# Replacements in a minibinder against glycine cleavage system protein H

A phenylalanine on a helix near the N terminus is the landmark of the site examined here, on bacterial glycine cleavage system protein H. The binder is a 72-residue miniprotein with three helices. All structures and binding outcomes below are computed predictions, and none comes from an assay.

Target sequence: MALEYQHLEFTEAFWWSRPQGRHLRLGITRVAAEALTYVTRVELLEVGTVFRRAQPVGTIESQKAVSDLFAPLSGRVVEHNPALRDRPFLVNSDPEGEGWLLLVERLDANHGPEEVG

Starting binder sequence: MSEEERRRRKRVNRIGGPIYLFLFFIYIRSREEGYSREEILARIREAYLEFRREDPEGADFGYELILEEAAR

Folding the sequences together gives this model.
Amino acid sequence: MALEYQHLEFTEAFWWSRPQGRHLRLGITRVAAEALTYVTRVELLEVGTVFRRAQPVGTIESQKAVSDLFAPLSGRVVEHNPALRDRPFLVNSDPEGEGWLLLVERLDANHGPEEVG
Amino acid sequence: MSEEERRRRKRVNRIGGPIYLFLFFIYIRSREEGYSREEILARIREAYLEFRREDPEGADFGYELILEEAAR
Repeated sequence: MALEYQHLEFTEAFWWSRPQGRHLRLGITRVAAEALTYVTRVELLEVGTVFRRAQPVGTIESQKAVSDLFAPLSGRVVEHNPALRDRPFLVNSDPEGEGWLLLVERLDANHGPEEVG
Repeated sequence: MSEEERRRRKRVNRIGGPIYLFLFFIYIRSREEGYSREEILARIREAYLEFRREDPEGADFGYELILEEAAR
């Protein structure tokens, strides 16, 4: 319905992605970090977990709100940003650099690990 | 924080928090595109009402937050 469709558009505005070898580094945009205000805690799916596009992959707690993070793509969690355990404010101060959230392996919706050909 | 409180916050996050962020995105994008305040609030309300059809509690939560932000 409209919520899922709008989530696709929102997801692209909310997330940035950056290739890193065969993986993608993911974080939230400066606009999204501004909306949340001071981030105090980030919780993410366990490393190794497979997720689908639009599935919840974690939560961000902030002064203003606590929000689910919805996946911008299907994938598997490869790594969390370890710095966010002790310094979650990096999401606000450097959202597109040191404040990254996840390293993921991109997967197609119909397959497991990256399907090529 | 108790396990029940943690579960409750995750449910609110999933529903209310994401709706707020979506409405905030509409607000910021509309301002950047030069829409008037009346037009911006109308666009926010239209989206809010769509969310409310499926999730009244989460939509009301998100709408209240965006109205606070827009009032600044």

Each mutant is built on the current lead, the best design up to that point, and compared with it.

## L21F/E69K

The first mutant, L21F/E69K, is predicted to bind more weakly than the starting design. It enlarges a hydrophobic side chain on helix 1 and reverses a charge on helix 3. Neither design can be placed reliably on the target, so contacts offer no explanation.

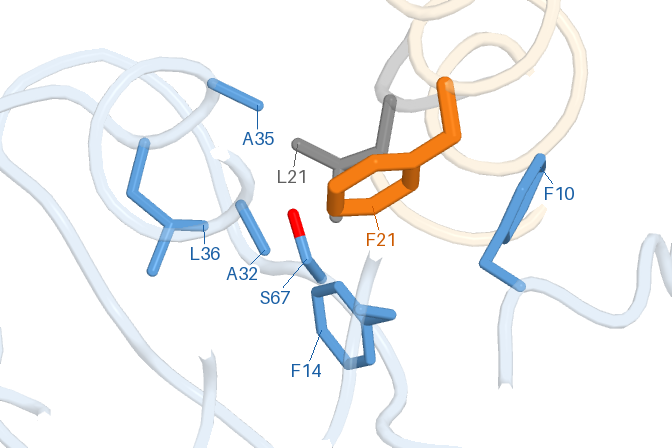
L21F near target F10, F14 and A35, with the old side chain gray, the new one orange and target residues blue. In every panel, a dashed line is a polar contact in that particular model; only those that persist from model to model count as bonds in the text.

## F22Q

F22Q underperforms in silico. A polar amide takes the place of an aromatic ring on helix 1, but the binding geometry is uncertain before and after. The starting design remains the current lead.

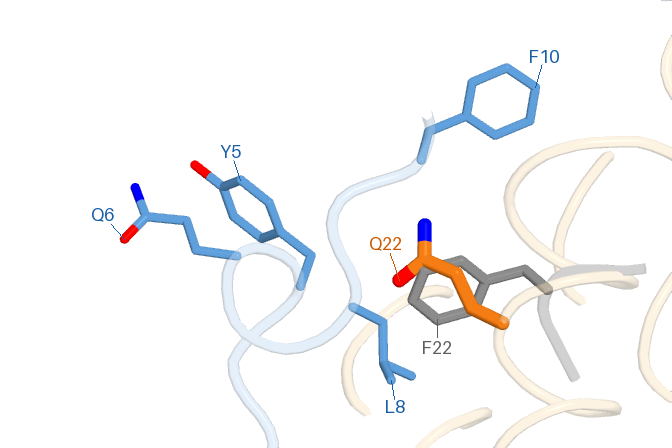
F22Q with target Y5, Q6, L8 and F10.

## R14Y/G17T

With R14Y/G17T, predicted affinity is about the same. Helix 1 loses a positive charge and gains a branched side chain in place of glycine. No dependable binding mode emerges, and the pair is dropped.

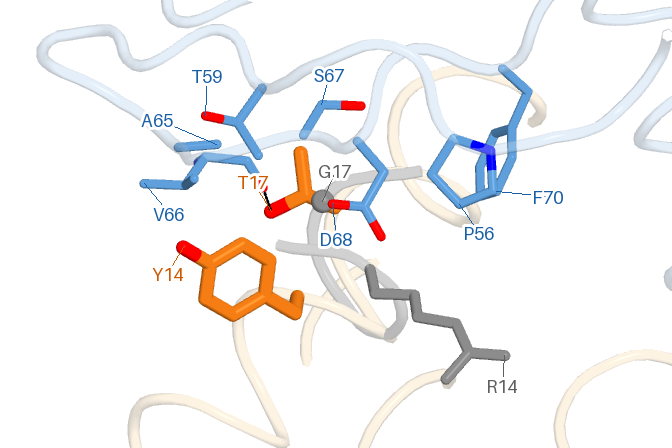
R14Y/G17T with target V66, S67, D68 and F70.

## R6Y/R9W

R6Y/R9W makes little difference to predicted binding. Large aromatics replace two arginines early in helix 1, yet the added hydrophobic surface does not settle the binder on the target. Neither is kept.

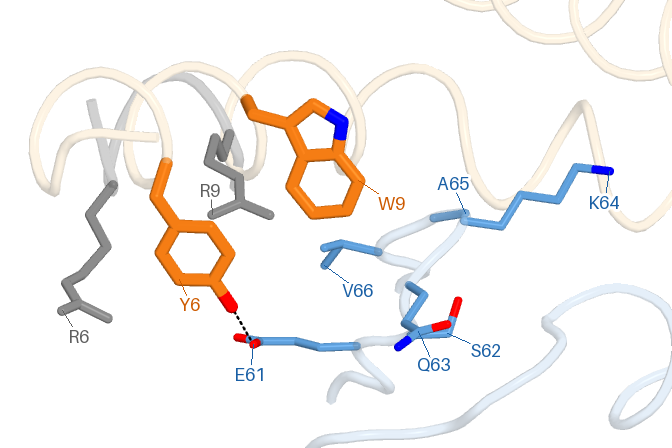
R6Y/R9W near target Q63, K64 and V66, with the old binder laid onto the new pose.

## E50D/E54D

E50D/E54D performs on a par with the current lead in silico. Both replacements shorten an acidic side chain on helix 2 while preserving its charge. The complex stays poorly defined, and the starting design stands.

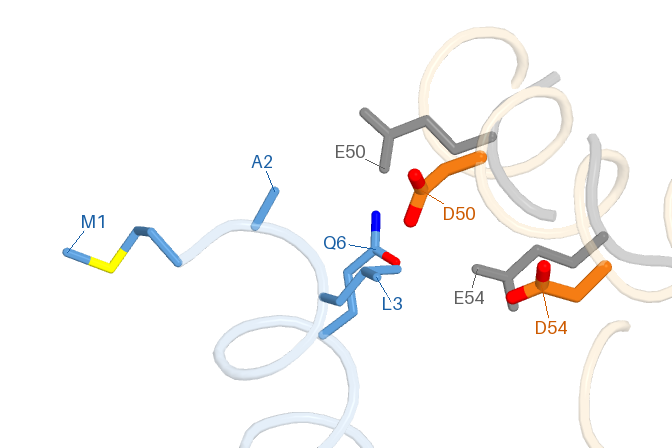
E50D/E54D with target M1, A2, L3 and Q6.

## I28R

I28R is predicted to bind more tightly. The binder now takes up a well-defined position, with its R28, on helix 1, lying against target V31 and forming a salt bridge with target E34. Arginine appears to suit this spot because its aliphatic stem can cover a hydrophobic residue while its charged tip reaches an acid, which isoleucine cannot pair with. This mutant becomes the current lead.

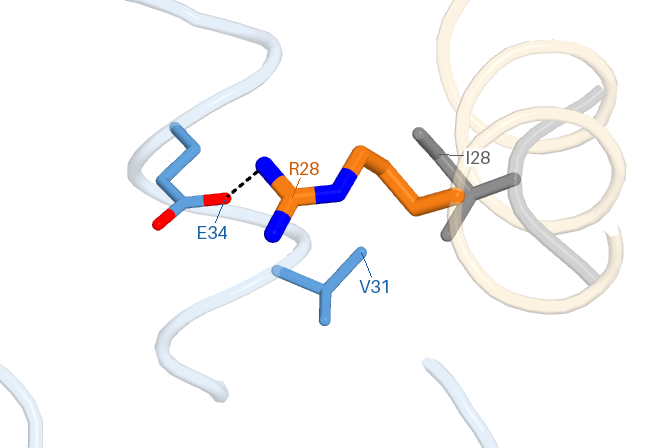
I28R with target V31 and E34.

## F24Q

F24Q is predicted to impair binding severely. In the current lead, binder F24 rests against target V31, E34 and A35, one helical turn from R28. With glutamine there, the binder no longer docks convincingly. The ring probably supplies nonpolar coverage of this target helix that an amide cannot, and F24 stays.

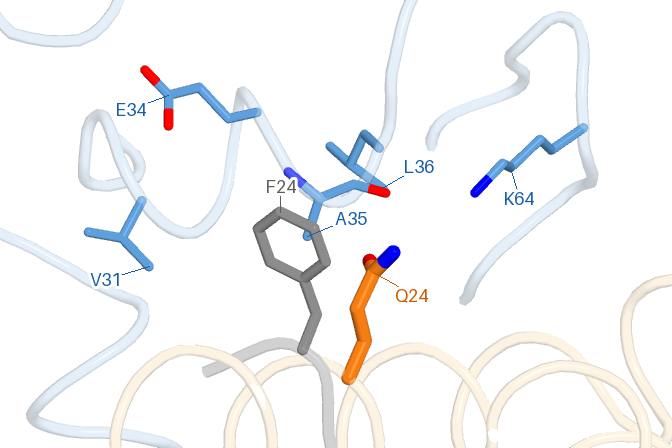
F24Q with target V31, E34 and A35.

## F24L/R28M

Predicted affinity is much lower for F24L/R28M. Leucine offers less surface than the ring that covered target V31, E34 and A35, and methionine cannot form the salt bridge to E34. The defined binding mode disappears. Hydrophobic character alone seems insufficient here, although the loss cannot be divided between the replacements.

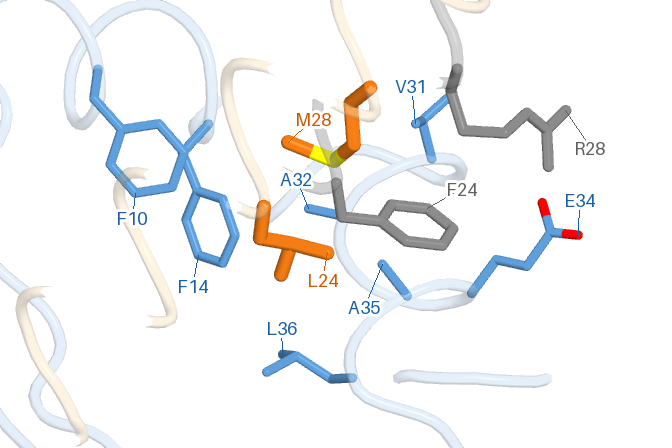
F24L/R28M with target V31, E34, A35 and L36.

## K10I/P18N

K10I/P18N outperforms the current lead in silico by a wide margin. Binder P18 leaned on target S67, whereas N18 hydrogen-bonds to target D68, including its backbone, and sits against D68 and F70. Nearby, the backbone of binder G17 gains a hydrogen bond to S67. Binder F22 and F51 reach target Q6 and L3 respectively, while binder L21 leaves target A35.

Asparagine can bond to a target strand as proline cannot, and removing a mid-helix proline may also relieve strain. Binder position 10 makes no lasting contact in either form, so P18N is the likelier cause, though it is not tested alone. Both replacements are carried forward.

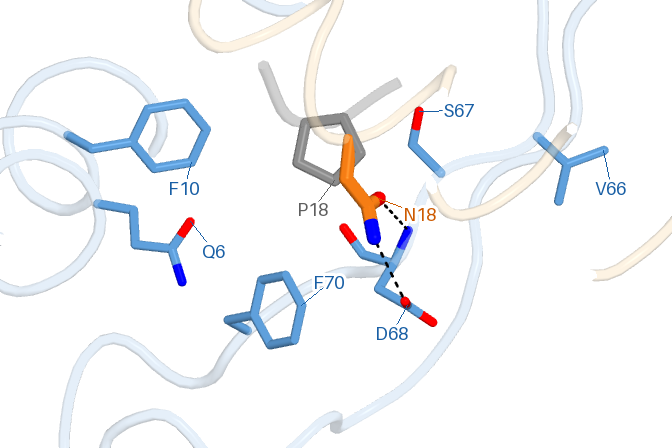
P18N with target V66, S67, D68 and F70.

## F22Q/G58A

F22Q/G58A is expected to help binding. Binder Q22 keeps the contact with target F10 but gives up Q6, and position 58, on helix 3, has no steady partner on the target. Binder N18 switches its hydrogen bonding from target D68 to S67, G17 loses its bond to S67, and L21 regains target A35.

Alanine favors a helix more than glycine does, so it may steady the fold. F22Q alone underperformed in the starting design, which suggests that either G58A supplies the gain or the effect of glutamine depends on its background. This mutant becomes the current lead.

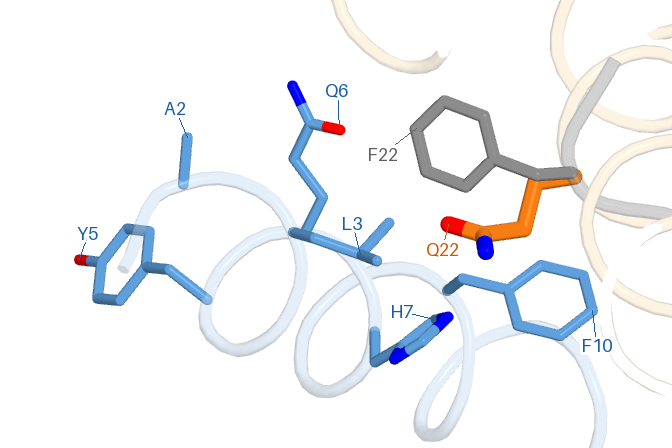
F22Q with target L3, Q6, H7 and F10.

## F25Q

F25Q is predicted to bind far more weakly. Binder F25, on helix 1, nestles among target F10, A13, F14, V31 and A32, and the glutamine mutant has no trustworthy placement. These nonpolar side chains offer an amide no hydrogen-bonding partner, which probably makes it costly to bury.

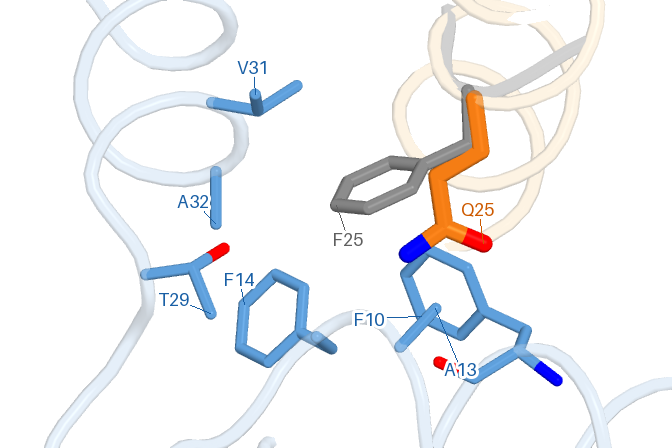
F25Q, laid onto the earlier design's pose, with target F10, A13, F14, V31 and A32.

## Q22S/E69N

Q22S/E69N is expected to hurt binding badly. Serine falls short of target F10, and N69 only grazes target K64, with which E69 formed a salt bridge. Binder Y20 also loses K64, and L21 loses F10. Binder N13 gains a hydrogen bond to the backbone of target V66 and N18 moves from S67 to D68, apparently without compensating. Either shortened side chain could be responsible.

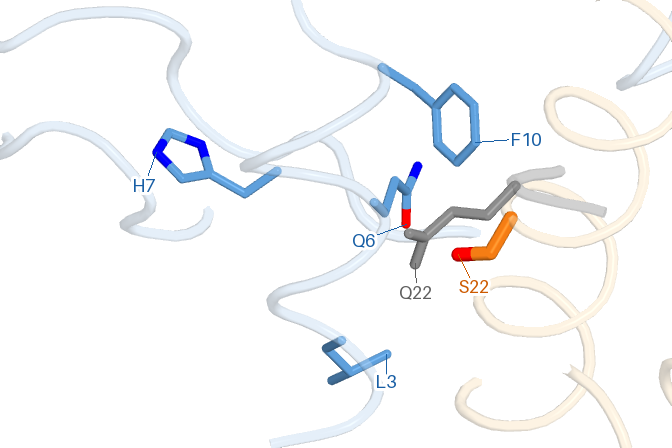
Q22S with target L3, Q6, H7 and F10.

## N13F/F25M

For N13F/F25M, predicted affinity is sharply lower. Binder F13 makes fuller contact with target V66 than asparagine did, but M25 holds only V31 and A32, losing target F10, A13 and F14. Binder F24 also slips off V31. A flexible methionine probably fills the pocket less well than a flat ring, although N13F may share the blame.

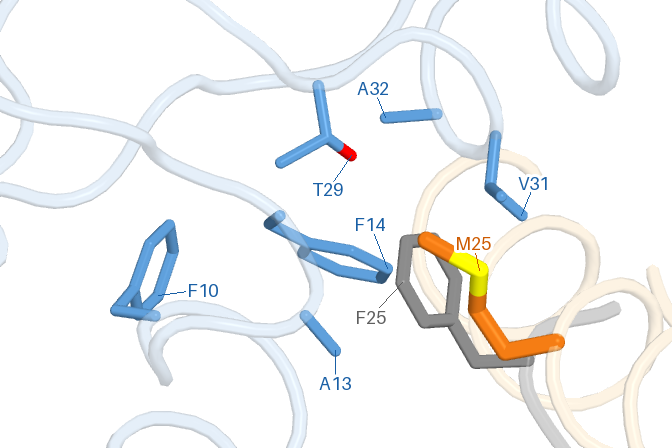
F25M with target F10, A13, F14, V31 and A32.

## F25V/S30T

F25V/S30T greatly underperforms in silico. Valine merely brushes target A13, and binder N18 loses its hydrogen bond to target S67. Binder position 30 has no persistent contact either way. An underfilled pocket is the simplest reading, though two new β-branched residues could also weaken helix 1.

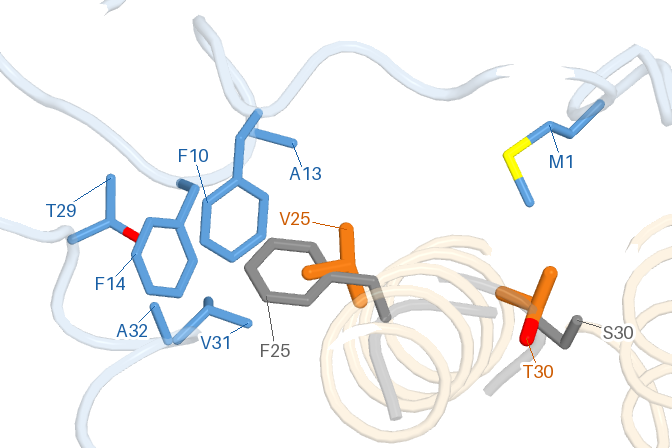
F25V/S30T with target F10, A13, F14 and V31.

## R14K/L65I

R14K/L65I is predicted to impair binding substantially. Lysine preserves the salt bridge to target D68, but lies against V66 where arginine lay along D68 itself. On helix 3, I65 presses on target K64, which leucine only skimmed. Binder F24 gains target E34, while L21 loses target F14. These modest rearrangements do not clearly explain so large a drop.

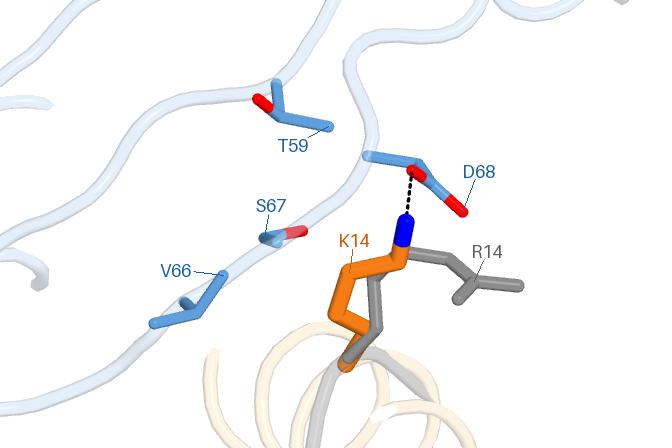
R14K with target T59, V66, S67 and D68.

## L21F/F51I

The L21F/F51I mutant is predicted to bind much more weakly. Binder L21 fits among target F10, F14, A35 and L36, and phenylalanine trades the F10 contact for S67. Binder N18 shifts its hydrogen bonding from S67 to D68, and the G17 backbone bonds to S67 instead. Position 51, on helix 2, has no steady contact in either design, so an ill-fitting ring at 21 is plausible, but an effect of F51I on the fold is not excluded.

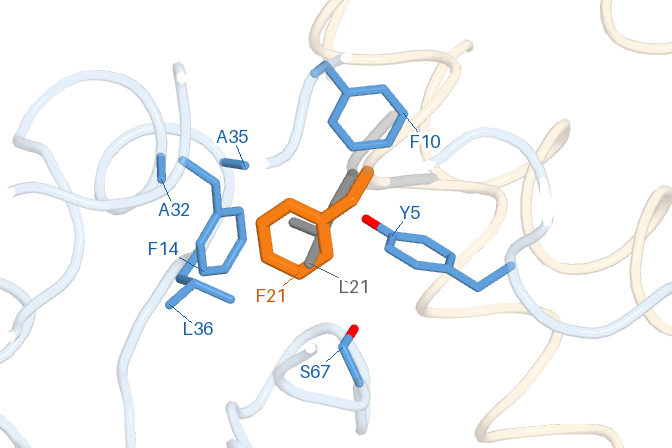
L21F with target F10, F14, A35, L36 and S67.

## F25W/E69W

Predicted affinity is far lower with F25W/E69W. Binder W25 reaches target F10 and A13 but not F14, V31 or A32, and W69 exchanges the K64 salt bridge for a glancing touch on target E34. The whole binder shifts, parting Y20 from target K64 and L21 from target F14. Binder N13 bonds to the V66 backbone, and N18 turns from S67 to D68. Tryptophan may be too bulky for the pocket, though the lost charge pair could matter as much.

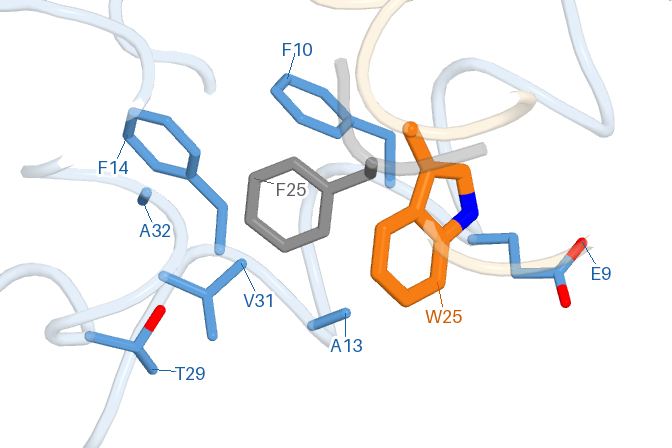
F25W with target F10, A13, F14, V31 and A32.

## L21W/R28A

L21W/R28A is expected to hurt binding greatly. Binder W21 leaves target F10 and A35, extends to target I28, A32, S67 and L69, and hydrogen-bonds to the A32 backbone. Binder A28 scarcely reaches V31 and cannot pair with E34, while F24 also loses V31. The hydrogen bonds of binder G17 and N18 rearrange as in L21F/F51I. The new contacts apparently fail to repay the loss of leucine's fit, arginine's salt bridge, or both.

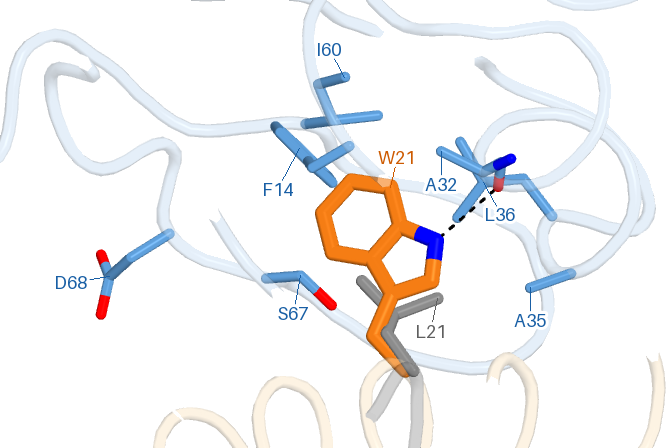
L21W with target F14, A32, L36 and S67.

## R14L/F24Q

R14L/F24Q underperforms heavily in silico. Leucine cannot make the salt bridge to target D68, glutamine removes the ring covering target V31 and A35, and the binder's placement becomes uncertain. Since F24Q alone had a similar effect in an earlier lead, this mutant says little about position 14.

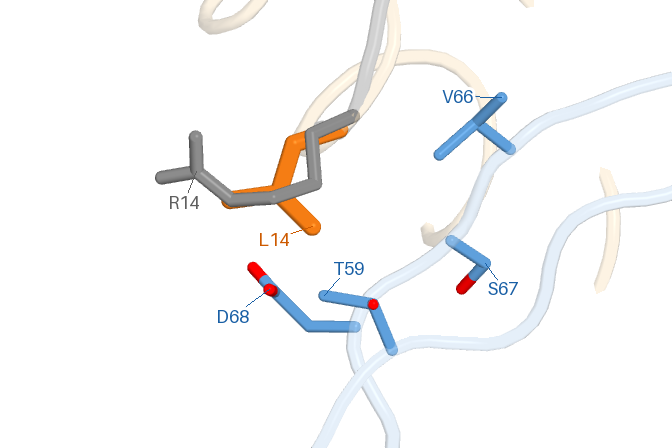
R14L, laid onto the earlier design's pose, with target T59, V66, S67 and D68.

## K10I/P18N/F22Q/I28R/G58A and what the target wants

The best design of the series carries K10I/P18N/F22Q/I28R/G58A. It has a confidently modelled interface and is predicted to bind far more tightly than the starting design.

Final binder sequence: MSEEERRRRIRVNRIGGNIYLQLFFIYRRSREEGYSREEILARIREAYLEFRREDPEAADFGYELILEEAAR

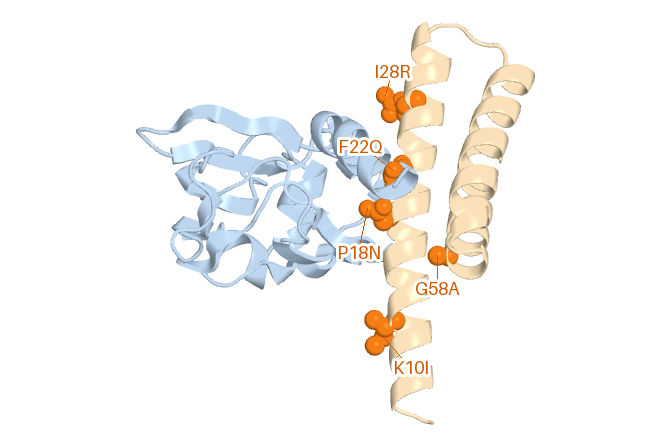
The final complex, with the target pale blue, the binder pale orange and side chains that differ from the start as orange spheres.

The predictions favor a helix that presents a closely fitted hydrophobic face to the target's helices. At its center, binder F25 fills the pocket of target F10, A13, F14, V31 and A32, binder L21 lies among F10, F14, A35 and L36, and binder F24 covers V31 and A35.

Around this core they favor polar side chains with matching partners. Binder R28 pairs with target E34, the only gain traced to a single replacement. Binder R14 pairs with target D68 and binder E69 with target K64, while N18 hydrogen-bonds to target S67 and Q22 rests on target F10, though evidence for these comes from paired replacements. Binder Y20, never varied, bonds to the backbone of target A35 and lies against K64.

The predictions argue most directly against glutamine at binder positions 24 and 25. With less certain attribution, they also disfavor methionine, valine or tryptophan at 25, aromatic rings at 21, proline at 18, and loss of the charge at 28 or 69. On this surface, the size and shape of a side chain appear to count for more than added bulk.